Designing a nanobody against a Hexamita inflata EF hand protein

The target is an EF hand domain-containing protein from Hexamita inflata, and the sequence used here may be just one domain of it. The binding site is a largely hydrophobic surface formed by several helices, a connecting loop and the C-terminal tail.

The target sequence is: MKARTNTDEKCIQIFQRFDVQNQNQIDKSSSIQAFSQLNLLVGNHLDALMQIICTGQYITTQEFVQLAYVFDVADLSDQTMILYCVADEQRQGQLTKQNVVNLLQKLGFKMKNGNLGDLVEYYCQEAKIDLQTFGKLIEFLVQE

The binder is a nanobody, which starts as: EVQLVESGGGLVQAGGSLRLSCVASGITISRRALAWYRQPPGNERDWVATIAPYGTYYADSVKGRFTVSRDNAKNTLYLQMNSLEPEDTATYYCWDVYLLIWGQGTLVTVSS

The two are predicted to dock like this:
């Protein structure tokens, strides 16, 4: 994972330049300009990341900060690292078990006969979950 | 380039059945986690079903009526929808859980 270059506060300041009506929302086009001012290259990943990070067609402050974190820290050629950074809601470089459960729910895993929490407990015995442990879980769940 | 292409949507009477297809290219769908979502008119996308190597999962609203399956030889994901209700009216999307990609969607309209 790359070293973070943009703090939450810096991301919020840039977001506010584009949220001109102070409505806690900017559109995709504005977000691309905002990422550029943070020296972040988004490539063709923004649409996919908005689908999992954002709840609507507009981007809120907290959603923008999380998107900026992913673009700042993740190697965008490494899909597992992208997902790890998406799940890192506290932007601490490590995941909690709840972070992993929340991500799996967003990816389309839902509770049924089994409990997502139980699965995460089986794979992730430590309180904090690193990229290597997360990668093993993702490999088991979503690809061969 | 990876693509997912949905088809099989249309107009159907309540109580009827419909099978949706999602043809994948650029990836092999065998042993892959894939999902169906739907977006009712004027609403957010809702999760419908997920198929993965370790199991198959359904939203409560569709359990017993919908079945997800795959045909590895055709690289195609299916959603068999039975006992359709007007509330099932939506655009249905397939979703690659790992790559975070959607198809273009296929519209299903269930008339009363």
């Amino acid at each position: 994972m790359k070293a973070r270059t943009n703090t939450d506060e810096k991301c919020i300041q840039i977001f506010q330049r584009f949220d001109v009506q102070n409505q806690n929302q900017i559109d995709k086009s504005s977000s691309i300009q905002a990422f550029s001012q943070l020296n972040l290259l988004v490539g063709n990943h923004l649409d996919a990341l908005m689908q999992i990070i954002c709840t609507g067609q507009y981007i809120t402050t907290q959603e923008f900060v999380q998107l900026a974190y992913v673009f700042d820290v993740a190697d965008l050629s490494d899909q597992t690292m992208i997902l790890y950074c998406v799940a890192d809601e506290q932007r601490q470089g490590q995941l909690t078990k709840q972070n992993v459960v929340n991500l799996l729910q967003k990816l389309g895993f839902k509770m049924k006969n089994g409990n997502l929490g139980d699965l995460v407990e089986y794979y992730c015995q430590e309180a904090k979950i690193d990229l290597q442990t997360f990668g093993k879980l993702i490999e088991f769940l979503v690809q061969e | 380039e990876v693509q997912l292409v949905e088809s099989g949507g249309g107009l159907v009477q309540a109580g009827g059945s419909l099978r949706l297809s999602c043809v994948a290219s650029g990836i092999t769908i065998s042993r892959r986690a894939l999902a169906w979502y739907r977006q009712p008119p004027g609403n957010e996308r809702d999760w419908v079903a997920t198929i993965a190597p370790y199991g198959t999962y359904y939203a409560d609203s569709v359990k017993g009526r919908f079945t997800v399956s795959r045909d590895n030889a055709k690289n195609t994901l299916y959603l068999q929808m039975n006992s359709l209700e007007p509330e099932d009216t939506a655009t249905y999307y397939c979703w690659d859980v790992y790559l975070l990609i959607w198809g273009q969607g296929t519209l299903v309209t269930v008339s009363s």

Residues are numbered sequentially along each chain, without an antibody numbering scheme. Nothing here is measured: all structures and binding effects are computational predictions. Each mutant makes one substitution in the running best, initially the starting design, and is compared with it.

Could Arg31→Tyr cost the binder some of its grip on the target? Yes, the predicted grip loosens sharply. Arg31, in the binder's CDR1, only grazes the target's Gln143 and Glu144, yet with tyrosine there the nanobody has no reliably modelled position. Losing a positive charge near the acidic end of the target might matter, but such faint contacts do not explain so large a drop. The arginine stays.

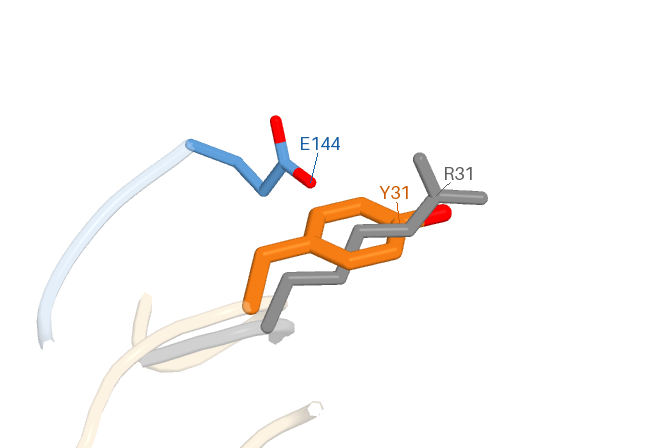
Arg31→Tyr beside the target's Glu144, with the mutant laid onto the earlier design's pose; in the close-ups the old side chain is gray, the new one orange and the target's residues blue. The close-ups each come from a single predicted structure, whose polar contacts are dashed; the text goes by what most predictions agree on, which may be fewer bonds.

How would you rate Tyr98→Arg: helpful, harmful or neutral? It is predicted to be very harmful. Tyr98, in the binder's CDR3, packs against the target's Gln79, Thr80, Leu83, Ile138, Val142 and Gln143. Its backbone hydrogen-bonds to Gln79, and it makes further hydrogen bonds with Thr80, including one to that residue's backbone. The arginine mutant finds no dependable pose, probably because a flexible, charged chain cannot replace a flat ring among these partly hydrophobic neighbors. Tyrosine is kept.

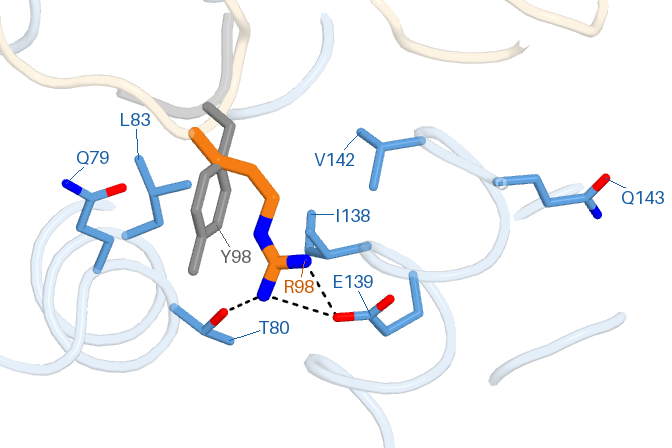
Tyr98→Arg among the target's Gln79, Thr80, Leu83, Ile138, Glu139, Val142 and Gln143.

Would the Ala33→Leu mutant bind less well than the running best? Yes, it is expected to bind far less well. Ala33 of CDR1 rests against the target's Val142, and their backbones share a hydrogen bond. With leucine, the binding arrangement becomes uncertain. A backbone bond draws two chains close together, so there is likely too little room for the larger side chain, and alanine remains.

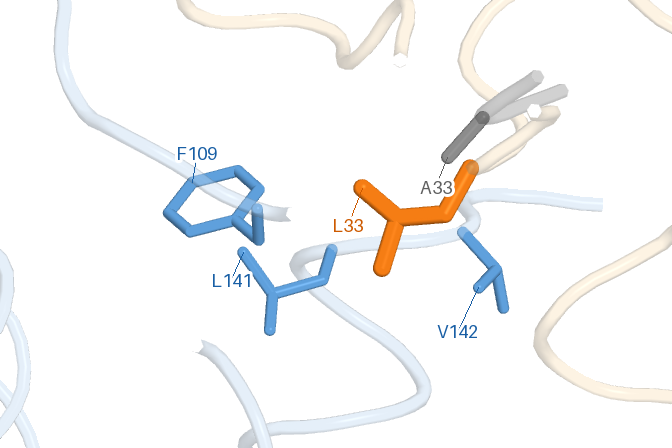
Ala33→Leu next to the target's Phe109, Leu141 and Val142.

Before Leu99→Ser goes any further, does it hurt binding? No, it is essentially neutral in the prediction. Leu99 of CDR3 hardly reaches the target's Gln79, while Ser99 hydrogen-bonds to it through its own backbone. Elsewhere, the binder's Ala52 meets the target's Phe109, and the binder's Pro53 meets Leu141. These additions bring no clear gain, which suggests that the side chain at 99 carries little of the interface. The running best is unchanged.

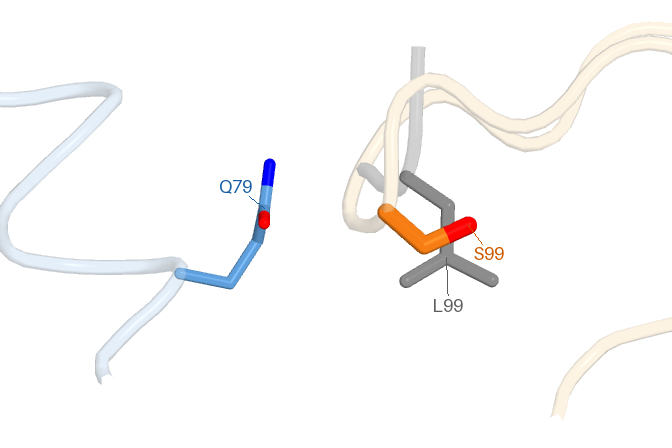
Leu99→Ser beside the target's Gln79.

Is Tyr54→Val a good idea or a bad one? A good one, since predicted affinity rises. Tyr54 of CDR2 lies against the target's Phe109, Phe140 and Leu141, and valine keeps only the last two. Around it, the binder's Ala52 picks up Phe109, Pro53 reaches Glu144 and Tyr57 reaches Met111, although Val97 loses Phe109. A smaller hydrophobic residue may let the loop as a whole settle more closely on the target. This mutant becomes the running best.

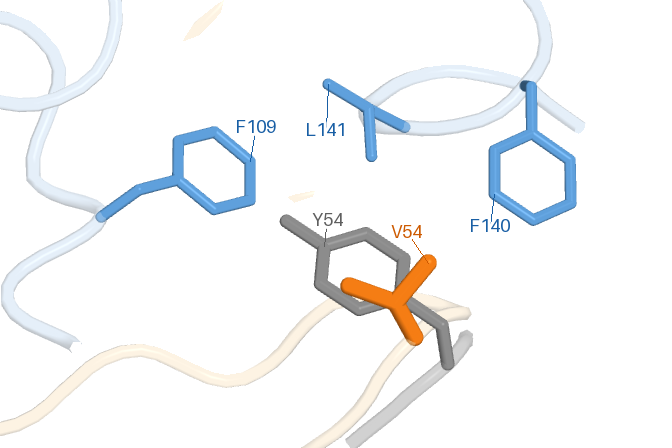
Tyr54→Val with the target's Phe109, Phe140 and Leu141.

What is the predicted effect of Tyr57→Met on binding? Positive. Tyr57, also in CDR2, touches only the target's Met111, whereas methionine touches both Met111 and Phe109. Its flexible, sulfur-containing chain is well suited to lying against an aromatic ring, and that fit may account for the gain. Met57 joins Val54 in the running best.

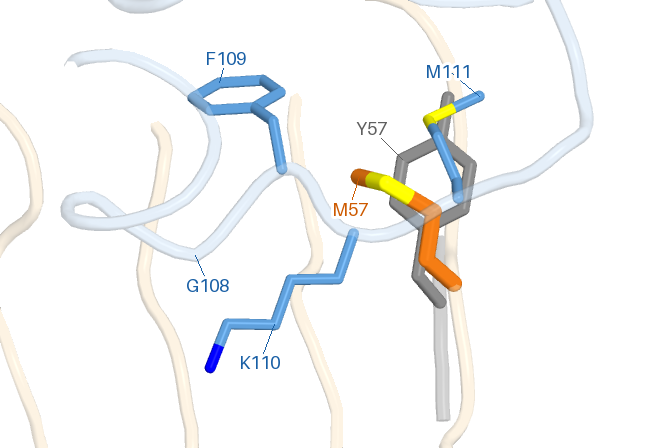
Tyr57→Met alongside the target's Gly108, Phe109, Lys110 and Met111.

Might Tyr98→Ser weaken the binder's hold? Yes, the computed hold is far weaker. In the running best, Tyr98 still hydrogen-bonds to the target's Gln79 and Thr80 and packs against them and against Leu83, Ile138 and Val142. The serine mutant cannot be placed with confidence. Serine has a hydroxyl too, but presumably lacks both the reach to use it in the same way and the bulk to fill the space. Tyr98 stays.

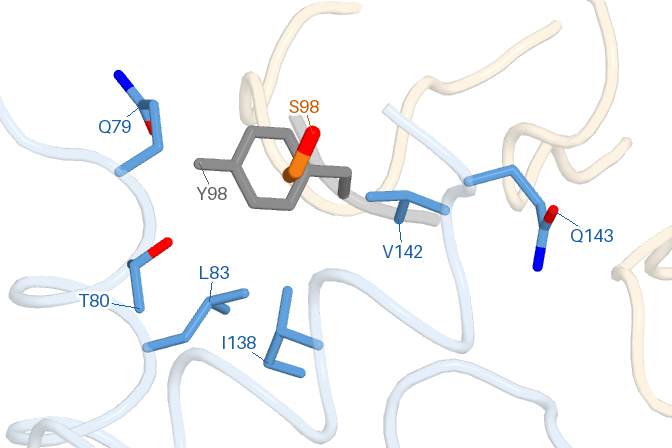
Tyr98→Ser among the target's Gln79, Thr80, Leu83, Ile138, Val142 and Gln143.

Does Tyr98→Asp help, hurt or make no difference? It hurts predicted binding badly. The tyrosine's packing and hydrogen bonds again give way to a complex with no trustworthy pose. Aspartate is short and negatively charged, and would probably be costly to bury beside the target's Leu83, Ile138 and Val142. The substitution is dropped.

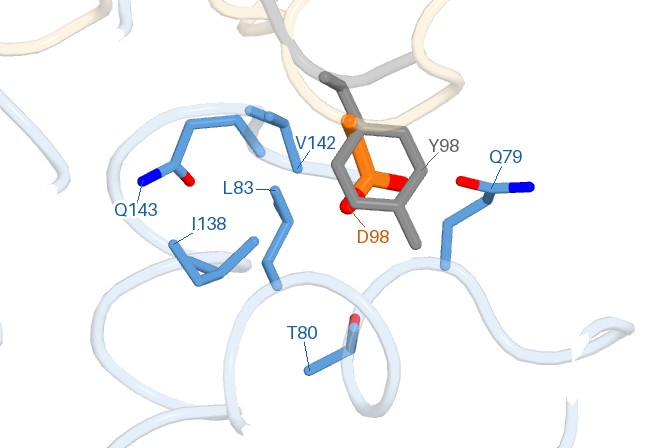
Tyr98→Asp with the target's Gln79, Thr80, Leu83, Ile138, Val142 and Gln143.

Would the Ala52→Gly mutant fall short of the running best? Yes, its expected binding is much poorer. The binder's Ala52, in CDR2, sets its methyl group against the target's Phe109, and the glycine mutant has no well-defined binding position. Glycine both removes that methyl and makes the backbone more flexible, and either could unsettle the loop. Alanine is retained.

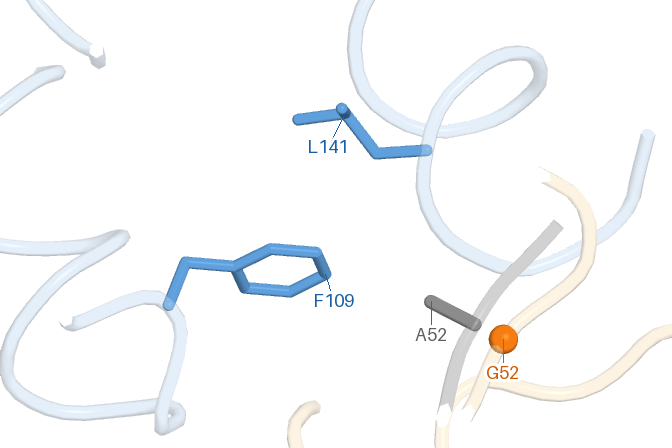
Ala52→Gly near the target's Phe109 and Leu141, with the mutant laid onto the earlier design's pose.

Before we accept Met57→Leu, does it harm binding? Yes, predicted binding suffers. Leucine at this CDR2 position touches the target's Phe109 and Met111 just as methionine does, so the contacts alone do not explain the loss. Its branched shape may fit this surface less comfortably. Met57 stays.

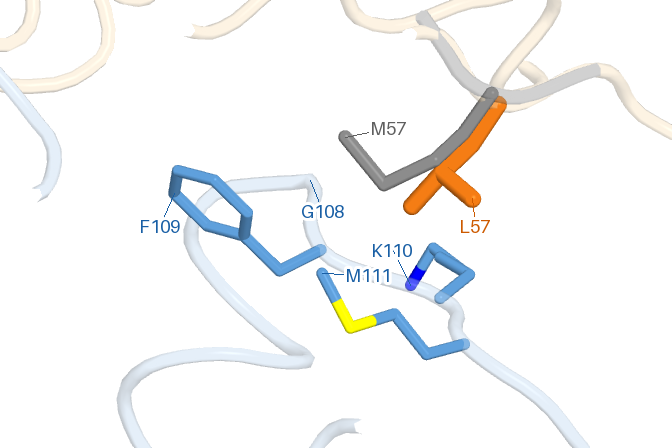
Met57→Leu alongside the target's Gly108, Phe109, Lys110 and Met111.

What about Pro53→Arg, good or bad for binding? Good: the modelled affinity goes up. Pro53 of CDR2 leans on the target's Leu141, Val142 and Glu144. Arginine instead packs against Phe140 and hydrogen-bonds to its backbone. The binder's Val54 gives up Phe140 and Leu141, while Val97 gains Val142. Backbone carbonyls near the end of a helix often lack partners, so a long hydrogen-bond donor plausibly suits this spot, though removing proline may also relax the loop. The running best now carries Arg53, Val54 and Met57.

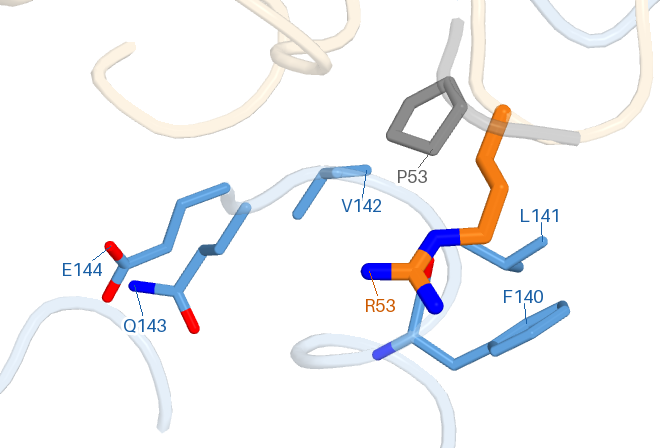
Pro53→Arg beside the target's Phe140, Leu141, Val142, Gln143 and Glu144.

What verdict describes the computed effect of Val97→Ile? Neutral. Val97 of CDR3 sits against the target's Leu107 and Val142. Isoleucine keeps both and adds Phe109, and the binder's Trp95 gains a hydrogen bond to the backbone of Leu107. The patch apparently accepts either branched hydrophobic residue without rewarding the extra carbon. Valine remains in the running best.

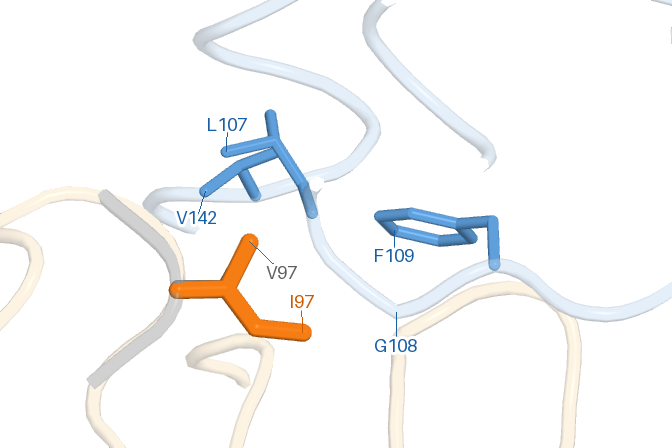
Val97→Ile with the target's Leu107, Gly108, Phe109 and Val142.

Could Thr50→Val loosen the binder's grip? Yes, and by a large margin in the prediction. Thr50 of CDR2 packs against the target's Gly108 and hydrogen-bonds to its backbone. Valine keeps the packing but cannot make the bond. The binder's Trp47 gains contact with Gly108 and Val54 with Phe140, while Ala33 loses Phe109. Because valine has nearly the shape of threonine, the missing hydroxyl is the likeliest cause. Thr50 is kept.

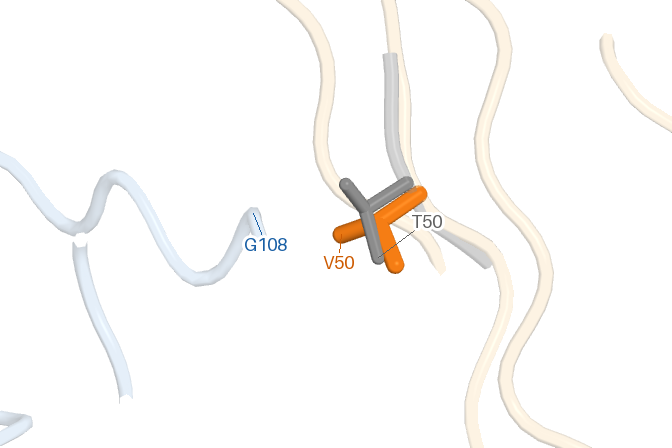
Thr50→Val against the target's Gly108.

How does Arg31→Tyr rate when made in the present running best? It is predicted to be neutral. Arg31 now rests against the target's Glu144, and tyrosine makes no lasting contact with the target. The same substitution was very damaging in the starting design, so perhaps the three CDR2 changes together make the binder less sensitive at this edge. With nothing gained, arginine stays.

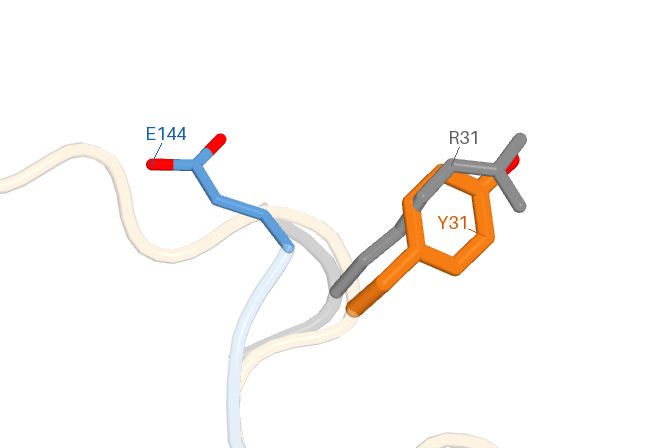
Arg31→Tyr near the target's Glu144.

Would the Met57→Trp mutant bind less well than the running best? No, it is expected to bind about as well. Methionine here touches the target's Phe109, Lys110 and Met111, and tryptophan keeps all but Lys110. The binder's Val54 regains Leu141, while Arg31 loses Glu144. There is evidently room for a large ring, so size alone cannot explain why tyrosine and leucine fare worse than methionine. The running best keeps Met57.

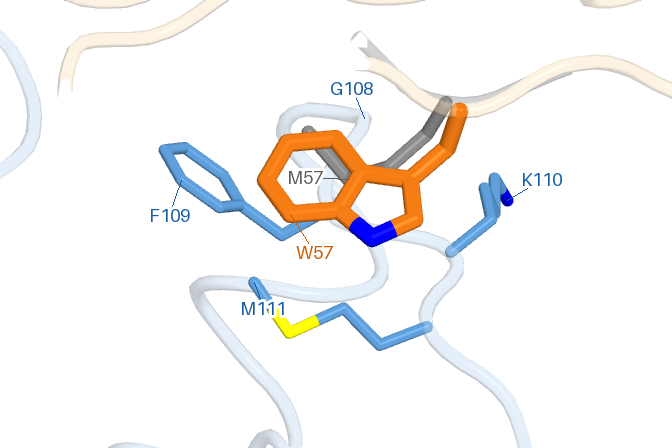
Met57→Trp alongside the target's Gly108, Phe109, Lys110 and Met111.

Before Ser30→Lys is taken on, does it damage binding? No, predicted binding hardly moves. At this CDR1 position, serine and lysine both only brush the target's Glu144. An opposite charge might seem attractive, but a lysine at the rim probably stays in water rather than forming a steady salt bridge. Serine remains.

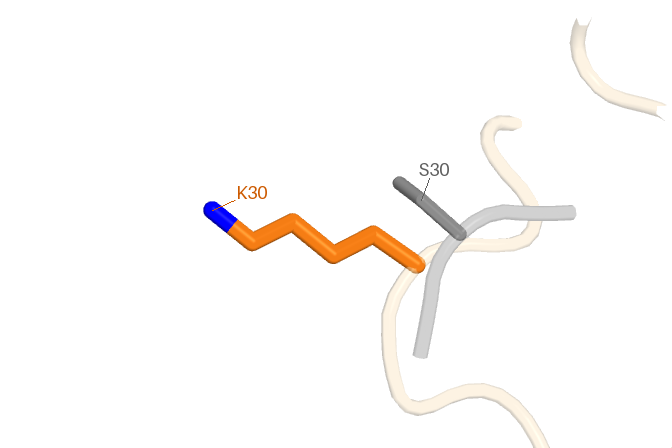
Ser30→Lys, with no target residue close enough to be drawn.

Is Tyr98→His a good move or a bad one? A bad one, as computed binding falls steeply. Histidine preserves the backbone hydrogen bond to the target's Gln79, a hydrogen bond to Thr80 and packing against Gln79 and Val142. It loses the bond to the backbone of Thr80 and the packing against Thr80, Leu83, Ile138 and Gln143. The smaller, more polar ring seems unable to span the pocket, so tyrosine stays.

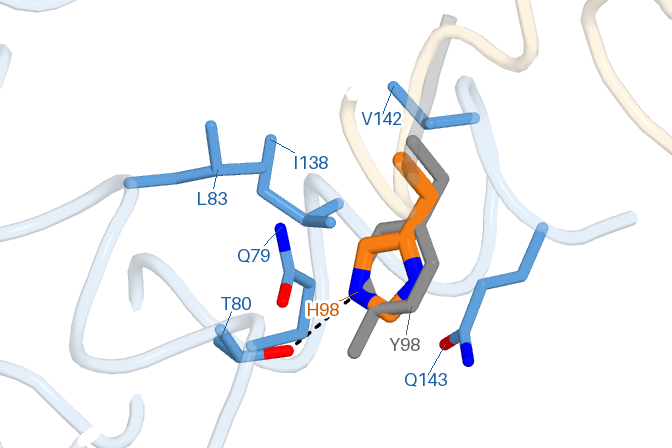
Tyr98→His among the target's Gln79, Thr80, Leu83, Ile138, Val142 and Gln143.

The best design overall carries Pro53→Arg, Tyr54→Val and Tyr57→Met, all in CDR2. It is predicted to bind far better than the starting design, and its interface is modelled with confidence.

Its sequence is: EVQLVESGGGLVQAGGSLRLSCVASGITISRRALAWYRQPPGNERDWVATIARVGTMYADSVKGRFTVSRDNAKNTLYLQMNSLEPEDTATYYCWDVYLLIWGQGTLVTVSS

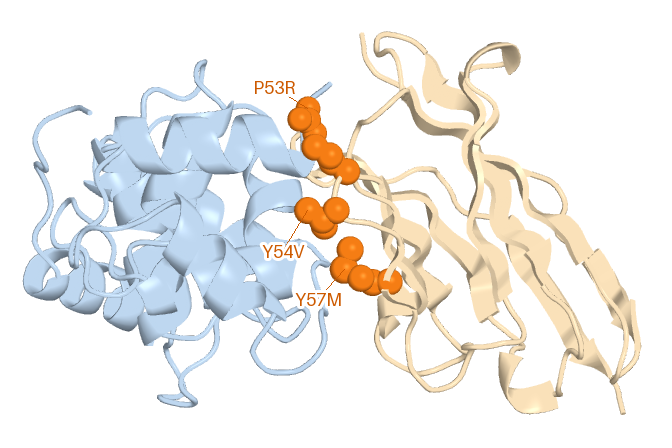
The whole final complex, with the target in pale blue, the binder in pale orange and the side chains that differ from the start as orange spheres.

For this target, the predictions favor a tyrosine at binder position 98, long enough to hydrogen-bond with the target's Thr80 while packing against Leu83, Ile138 and Val142. They also favor bonds to the target's backbone: from the binder's Thr50 to Gly108, from Arg53 to Phe140, and from the backbone of Ala33 to Val142.

Around the target's Phe109 and Met111, the favored binder residues are alanine at 33 and 52, a compact valine at 54, and methionine or tryptophan at 57. Valine or isoleucine at binder position 97 covers the target's Leu107 and Val142. The binder's Leu100, against the target's Ala48, Ile52 and Leu83, and its Trp47 and Trp102, against Lys110 and Gln51 respectively, complete the packing but are untested.

The predictions argue against a smaller or charged residue at binder position 98, added bulk at 33, glycine at 52, loss of the hydroxyl at 50 and leucine at 57. Positions 30 and 99 tolerate the substitutions tried without benefit, and position 31 tolerates tyrosine only in the improved design.